Edits to a nanobody against CutA

The target is the bacterial divalent-cation tolerance protein CutA.

Target sequence: MTDFRVCLVTLPDREIARKIAENIVSSKLCACANLIPGLESIYTWQGKVETNSEILMVIKTQQACVAALDARIRELHPYSVYEFVVLPVLYGNSDYLKWIKESTS

Starting nanobody, numbered sequentially along the chain: EVQLVESGGGLVQPGRSLTLSCAASGFTISGWLLTWYRQAPGKQRELVAFIVGGNAIYADSVKGRFTISRDNAKNSIYLQMNSLRPEDTALYYCAATDKTTDNVRSYKYYWGQGTQVTVSS

All structures and binding changes described here are computed predictions, and none has been confirmed by measurement.

Trial 1 changes T to Y at position 101, in CDR3, and leaves the binder's predicted hold about as it is in the starting design, our first reference. T101 hydrogen-bonds through its backbone to target S80, which Y101 only grazes. Meanwhile, binder N103 gains packing on target W45, and binder R105 a hydrogen bond to target S41. These gains may offset the loss. The edit is not kept.

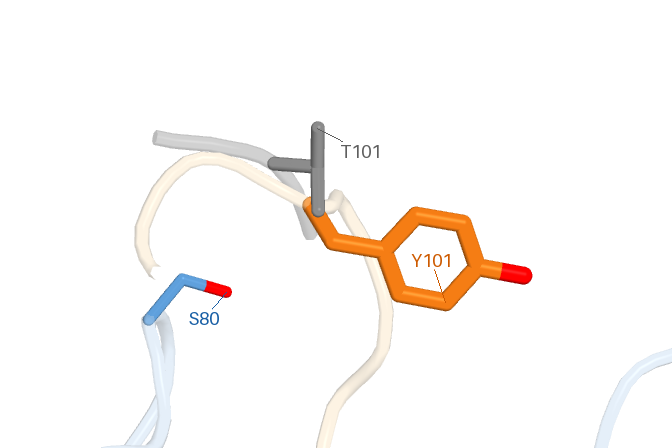
T to Y at position 101 beside target S80, with the old side chain gray, the new one orange and target residues blue. In every panel, a dashed line is a polar contact in that particular model; only those that persist from model to model count as bonds in the text.

Trial 2 combines F to W at position 50, K to N at position 99 and D to W at position 102, and predicted binding drops. In the reference, F50 of CDR2 rests on target I16 and K19. In CDR3, K99 hydrogen-bonds to the target backbone at R74, E75 and H77, while D102 makes only glancing contact. The variant cannot be placed reliably on the target, so contacts cannot show which edit is responsible. The reference stands.

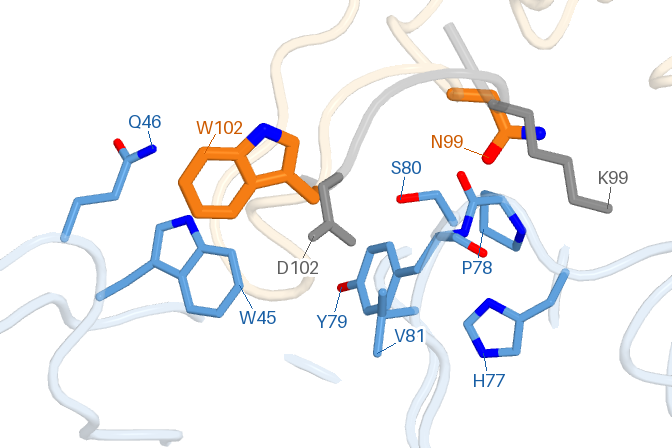
K to N at position 99 and D to W at position 102, near target W45, H77, P78, S80 and V81.

In trial 3, L to M at position 33 and K to R at position 99 together are a predicted improvement for binding. In CDR1, M33 keeps the leucine's contact with target P78 and also reaches target I16, plausibly because it is longer and more flexible. R99 preserves the lysine's bonds to the target backbone at the end of a helix, where exposed carbonyls generally suit a positive donor. Binder N55 loses its hydrogen bond to target E75. Neither edit is tested alone here, and both enter the reference.

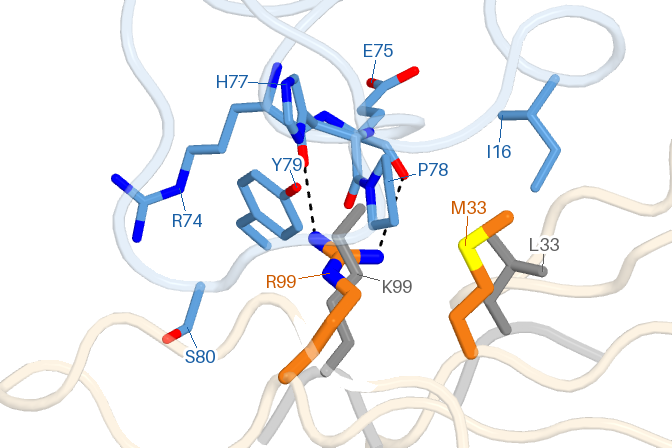
L to M at position 33 and K to R at position 99, with target I16, R74, E75, H77 and P78.

Trial 4, F to L at position 50 with Y to W at position 107, leaves the modelled hold looser than in the reference. L50 merely brushes target I16, where the ring lay against both I16 and K19. In CDR3, W107 keeps target Y79 and adds P12 and D13. The lost packing at position 50 may outweigh that wider contact. Neither edit is kept.

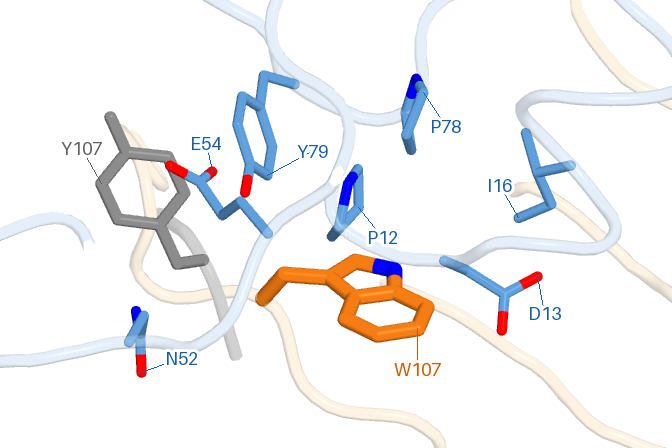
Y to W at position 107, with target P12, D13, P78 and Y79.

Trial 5 makes I to R at position 57, Y to F at position 58 and R to G at position 105, and computed binding drops sharply. In the reference, I57 of CDR2 lies against target K19 and L76, the backbone of binder Y58 bonds to that lysine, and binder R105 now only skims target V81. No dependable structure emerges for the variant. Arginine might repel the target lysine, or glycine might loosen CDR3, but both ideas are conjecture. All three edits are discarded.

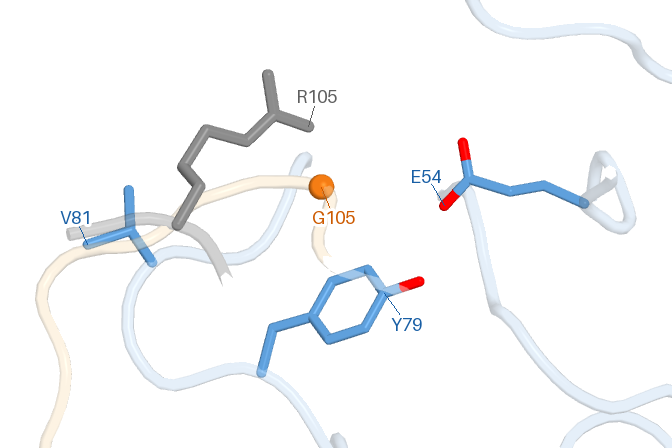
R to G at position 105, with the variant laid onto the earlier design's pose near target E54, Y79 and V81.

Introduced alone in trial 6, R to H at position 105 is a large predicted improvement. Where arginine hardly engaged, H105 packs against target Y43 and E54, hydrogen-bonds to E54 and uses its backbone to bond to target N52. Binder N103 also pairs backbone to backbone with target V81, although framework Y37 loses its bond to target D13. The compact, polar ring seems to let CDR3 settle against the target's strands. This variant becomes the reference.

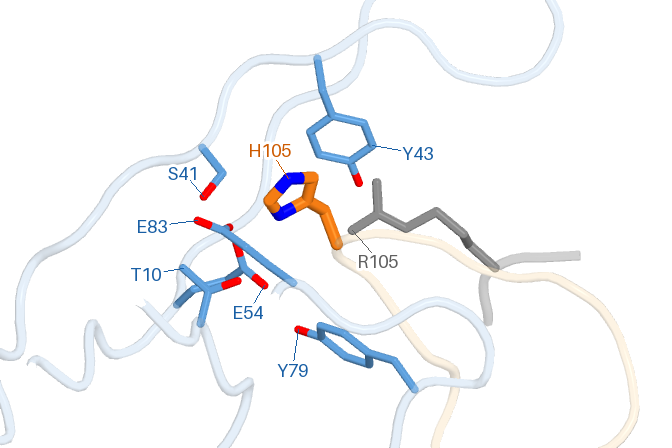
R to H at position 105, with the old binder laid onto the new pose near target S41, Y43, E54 and Y79.

Trial 7, M back to L at position 33, leaves the predicted hold looser. Leucine still touches target P78 but no longer reaches target I16. This isolates one edit from trial 3 and suggests that spanning both nonpolar residues is useful. M33 stays.

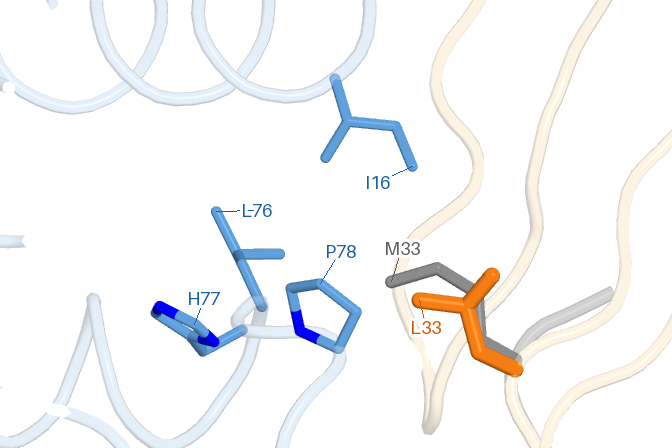
M to L at position 33, with target I16, L76, H77 and P78.

In trial 8, given R to Y at position 99 and V to L at position 104, predicted binding falls steeply. Y99 has no lasting contact with the target, giving up the arginine's backbone bonds and its packing on target P78. L104 touches target W45 and V81 as valine does, and binder Y37 regains its bond to target D13. Position 99 is thus the likelier cause, though it is not isolated. The reference is unchanged.

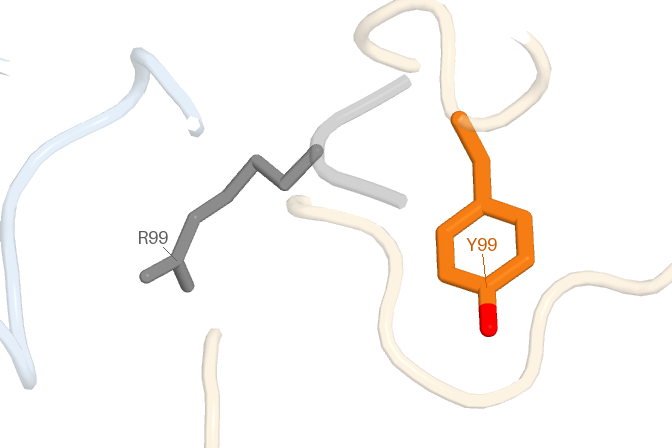
R to Y at position 99, with the old binder laid onto the new pose and no target residue near enough to draw.

In trial 9, F to Y at position 50 is a large setback for modelled binding. The ring keeps target I16 but loses target K19, and the return of the bond from binder Y37 to target D13 does not compensate. Tyrosine adds only a hydroxyl, which may be hard to fit or to satisfy in this packed spot. F50 is retained.

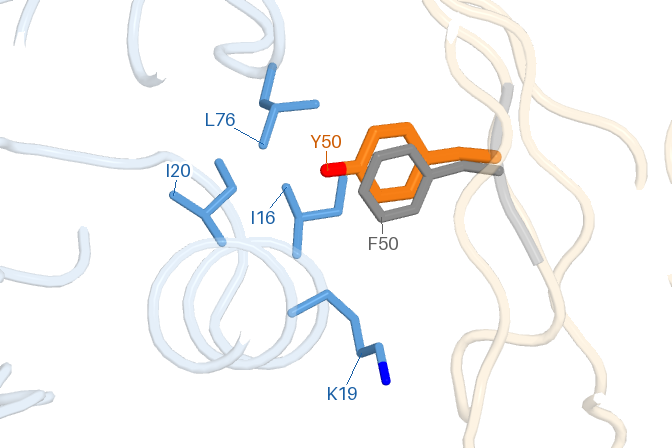
F to Y at position 50, with target I16, K19, I20 and L76.

Trial 10, I to F at position 57, leaves the predicted hold tighter. F57 keeps the isoleucine's contacts with target K19 and L76 and extends to N23, while binder N55 recovers its hydrogen bond to target E75. A broad nonpolar ring probably covers this helical surface more fully. The edit joins the reference.

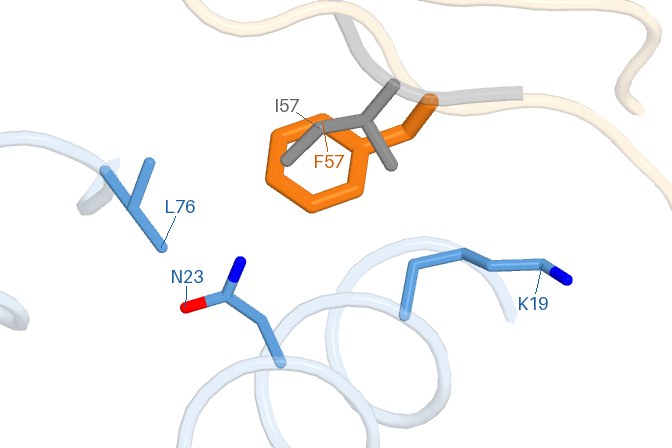
I to F at position 57, with target K19, N23 and L76.

In trial 11, with M to L at position 33 and T to I at position 97, computed binding stays about level. L33 again loses target I16, while I97 in CDR3 packs against target P78, which threonine only grazed. Binder Y37 and N103 gain hydrogen bonds to target D13 and S80, respectively, and binder V104 loses target Y43. The gains may balance the cost of leucine seen in trial 7. Neither edit is carried forward.

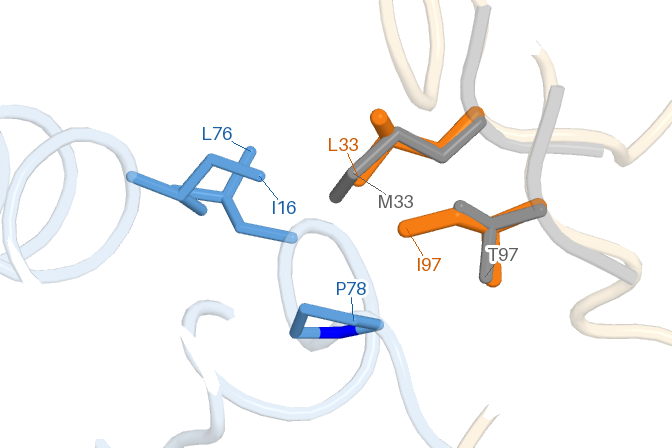
M to L at position 33 and T to I at position 97, with target I16, L76 and P78.

Introduced together in trial 12, G to N at position 53, Y to V at position 107 and Y to E at position 109 are a predicted improvement. N53 in CDR2 hydrogen-bonds to the backbone of target E75, which glycine scarcely touched, while binder N55 loses its own bond to that residue. V107 keeps target P12 and Y79 but gives up P78. Position 109 has no stable target contact before or after. The new bond is a plausible contributor, but credit cannot be divided. All three edits enter the reference.

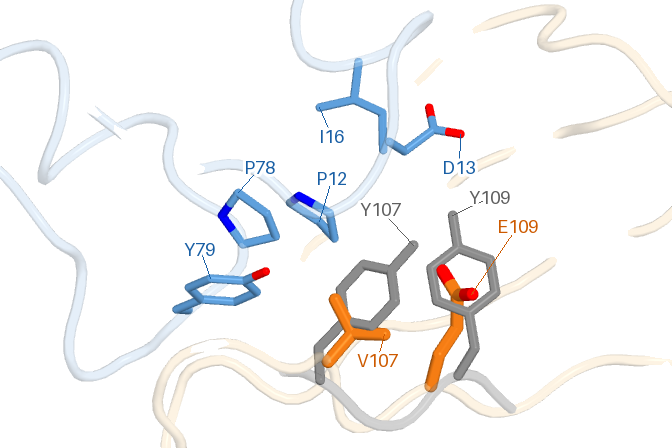
Y to V at position 107 and Y to E at position 109, with target P12, D13, P78 and Y79.

Trial 13 makes R to V at position 99, H to P at position 105 and S to E at position 106, leaving the expected hold far looser. The variant's placement is too uncertain to read contacts from. Valine cannot supply the arginine's side-chain bonds to the target backbone, and proline lacks both the histidine's polar ring and a backbone NH, so either could be costly. Binder S106 only skirts target Y43, N52 and Y79 in the reference, which remains in place.

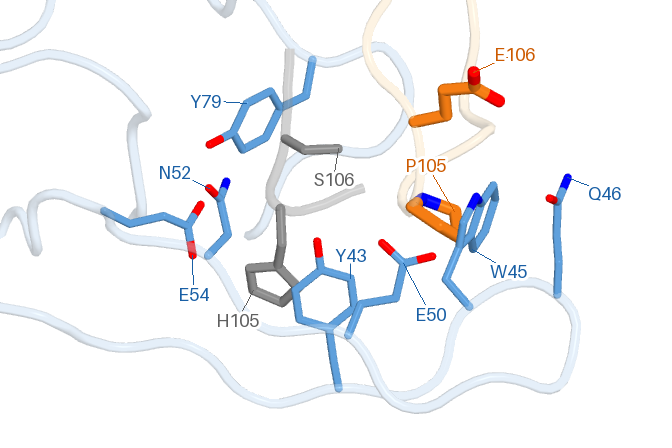
H to P at position 105 and S to E at position 106, with the variant laid onto the earlier design's pose near target Y43, N52, E54 and Y79.

In trial 14, given F to Y at position 57, predicted binding drops sharply. Y57 keeps target L76 but loses K19 and N23, and binder N55 comes away from target L76. As at position 50, an added hydroxyl appears to disturb a well-seated ring. F57 stays.

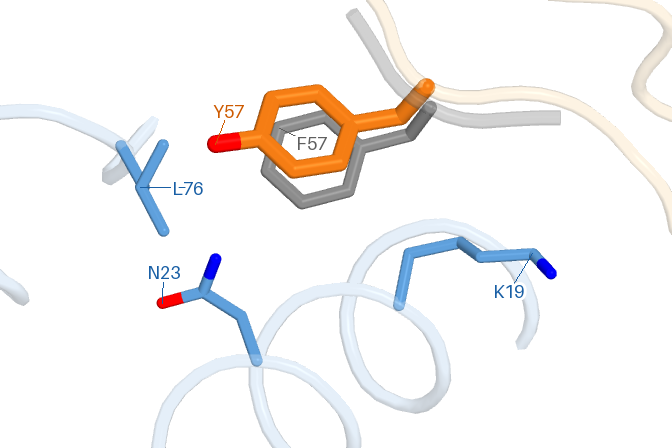
F to Y at position 57, with target K19, N23 and L76.

In trial 15, F to Y at position 57 with V to Y at position 104 is a large predicted setback. The losses of trial 14 recur, and Y104 keeps target W45 and V81 but loses Y43. Since Y57 alone is already very unfavorable, this says little about Y104. Both edits are dropped.

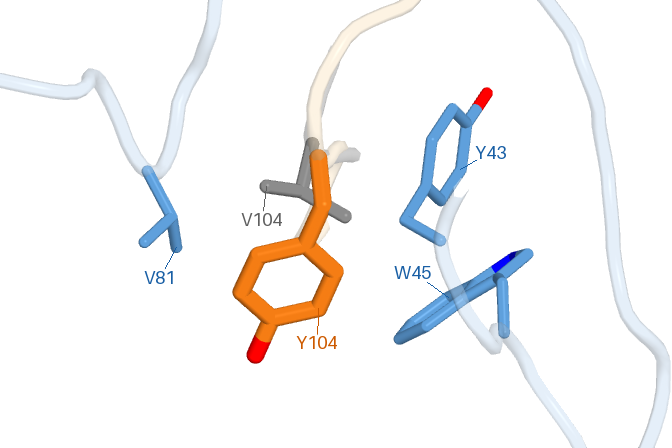
V to Y at position 104, with target Y43, W45 and V81.

Trial 16, V to I at position 104, leaves the modelled hold much as it was. Both side chains sit against target Y43, W45 and V81, and binder N103 gains a hydrogen bond to target S80. This largely aromatic patch seems to accept the extra carbon without rewarding it. The reference keeps V104.

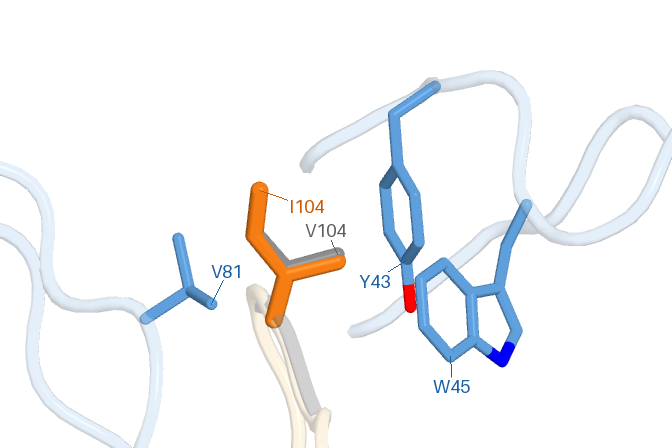
V to I at position 104, with target Y43, W45 and V81.

In trial 17, given V to A at position 52, predicted binding drops. A52 still touches target L76, but binder N55 no longer does, and binder N53 trades its hydrogen bond to the backbone of target E75 for simple packing. The bulk of valine may help position its CDR2 neighbors. The edit is not kept.

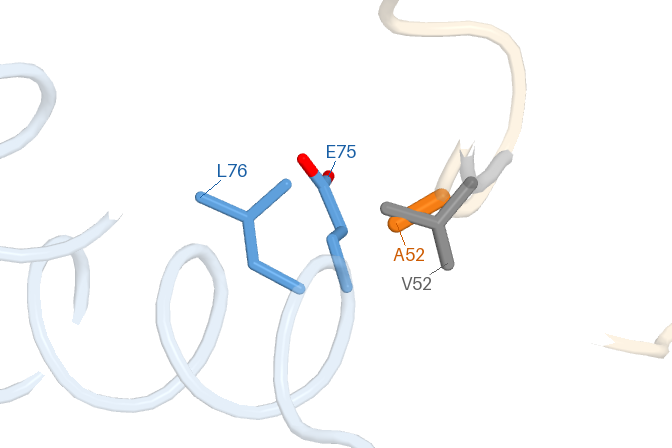
V to A at position 52, with target E75 and L76.

The best design overall is the one from trial 12, predicted to bind far better than the start. Its changed residues are M33, N53, F57, R99, H105, V107 and E109.

Final sequence: EVQLVESGGGLVQPGRSLTLSCAASGFTISGWMLTWYRQAPGKQRELVAFIVNGNAFYADSVKGRFTISRDNAKNSIYLQMNSLRPEDTALYYCAATDRTTDNVHSVKEYWGQGTQVTVSS

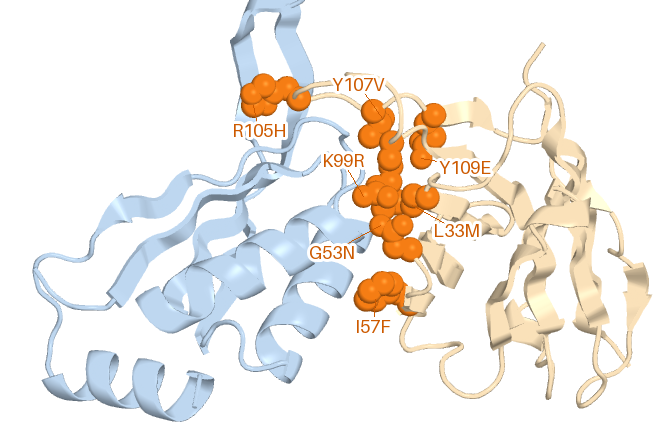
The whole final complex, with the target pale blue, the binder pale orange and side chains that differ from the start as orange spheres.

Against the target's helices, the predictions favor nonpolar side chains with enough reach: methionine at binder position 33 to span target I16 and the loop residue P78, phenylalanine at position 50 on target I16 and K19, phenylalanine at position 57 on target K19, N23 and L76, and valine at position 52 beside target L76. They also favor well-placed hydrogen bonds, from a long positive side chain at position 99 to the target backbone at R74, E75 and H77, and from histidine at position 105 to target N52 and E54. Valine or isoleucine at position 104 suits target Y43, W45 and V81. Binder N53, V107 and E109 are supported only as a group.

The predictions disfavor tyrosine at binder positions 50 and 57 strongly, and also leucine at 33 and alanine at 52. Leucine at 50 and uncharged residues at 99 look worth avoiding too, though they appear only alongside other edits.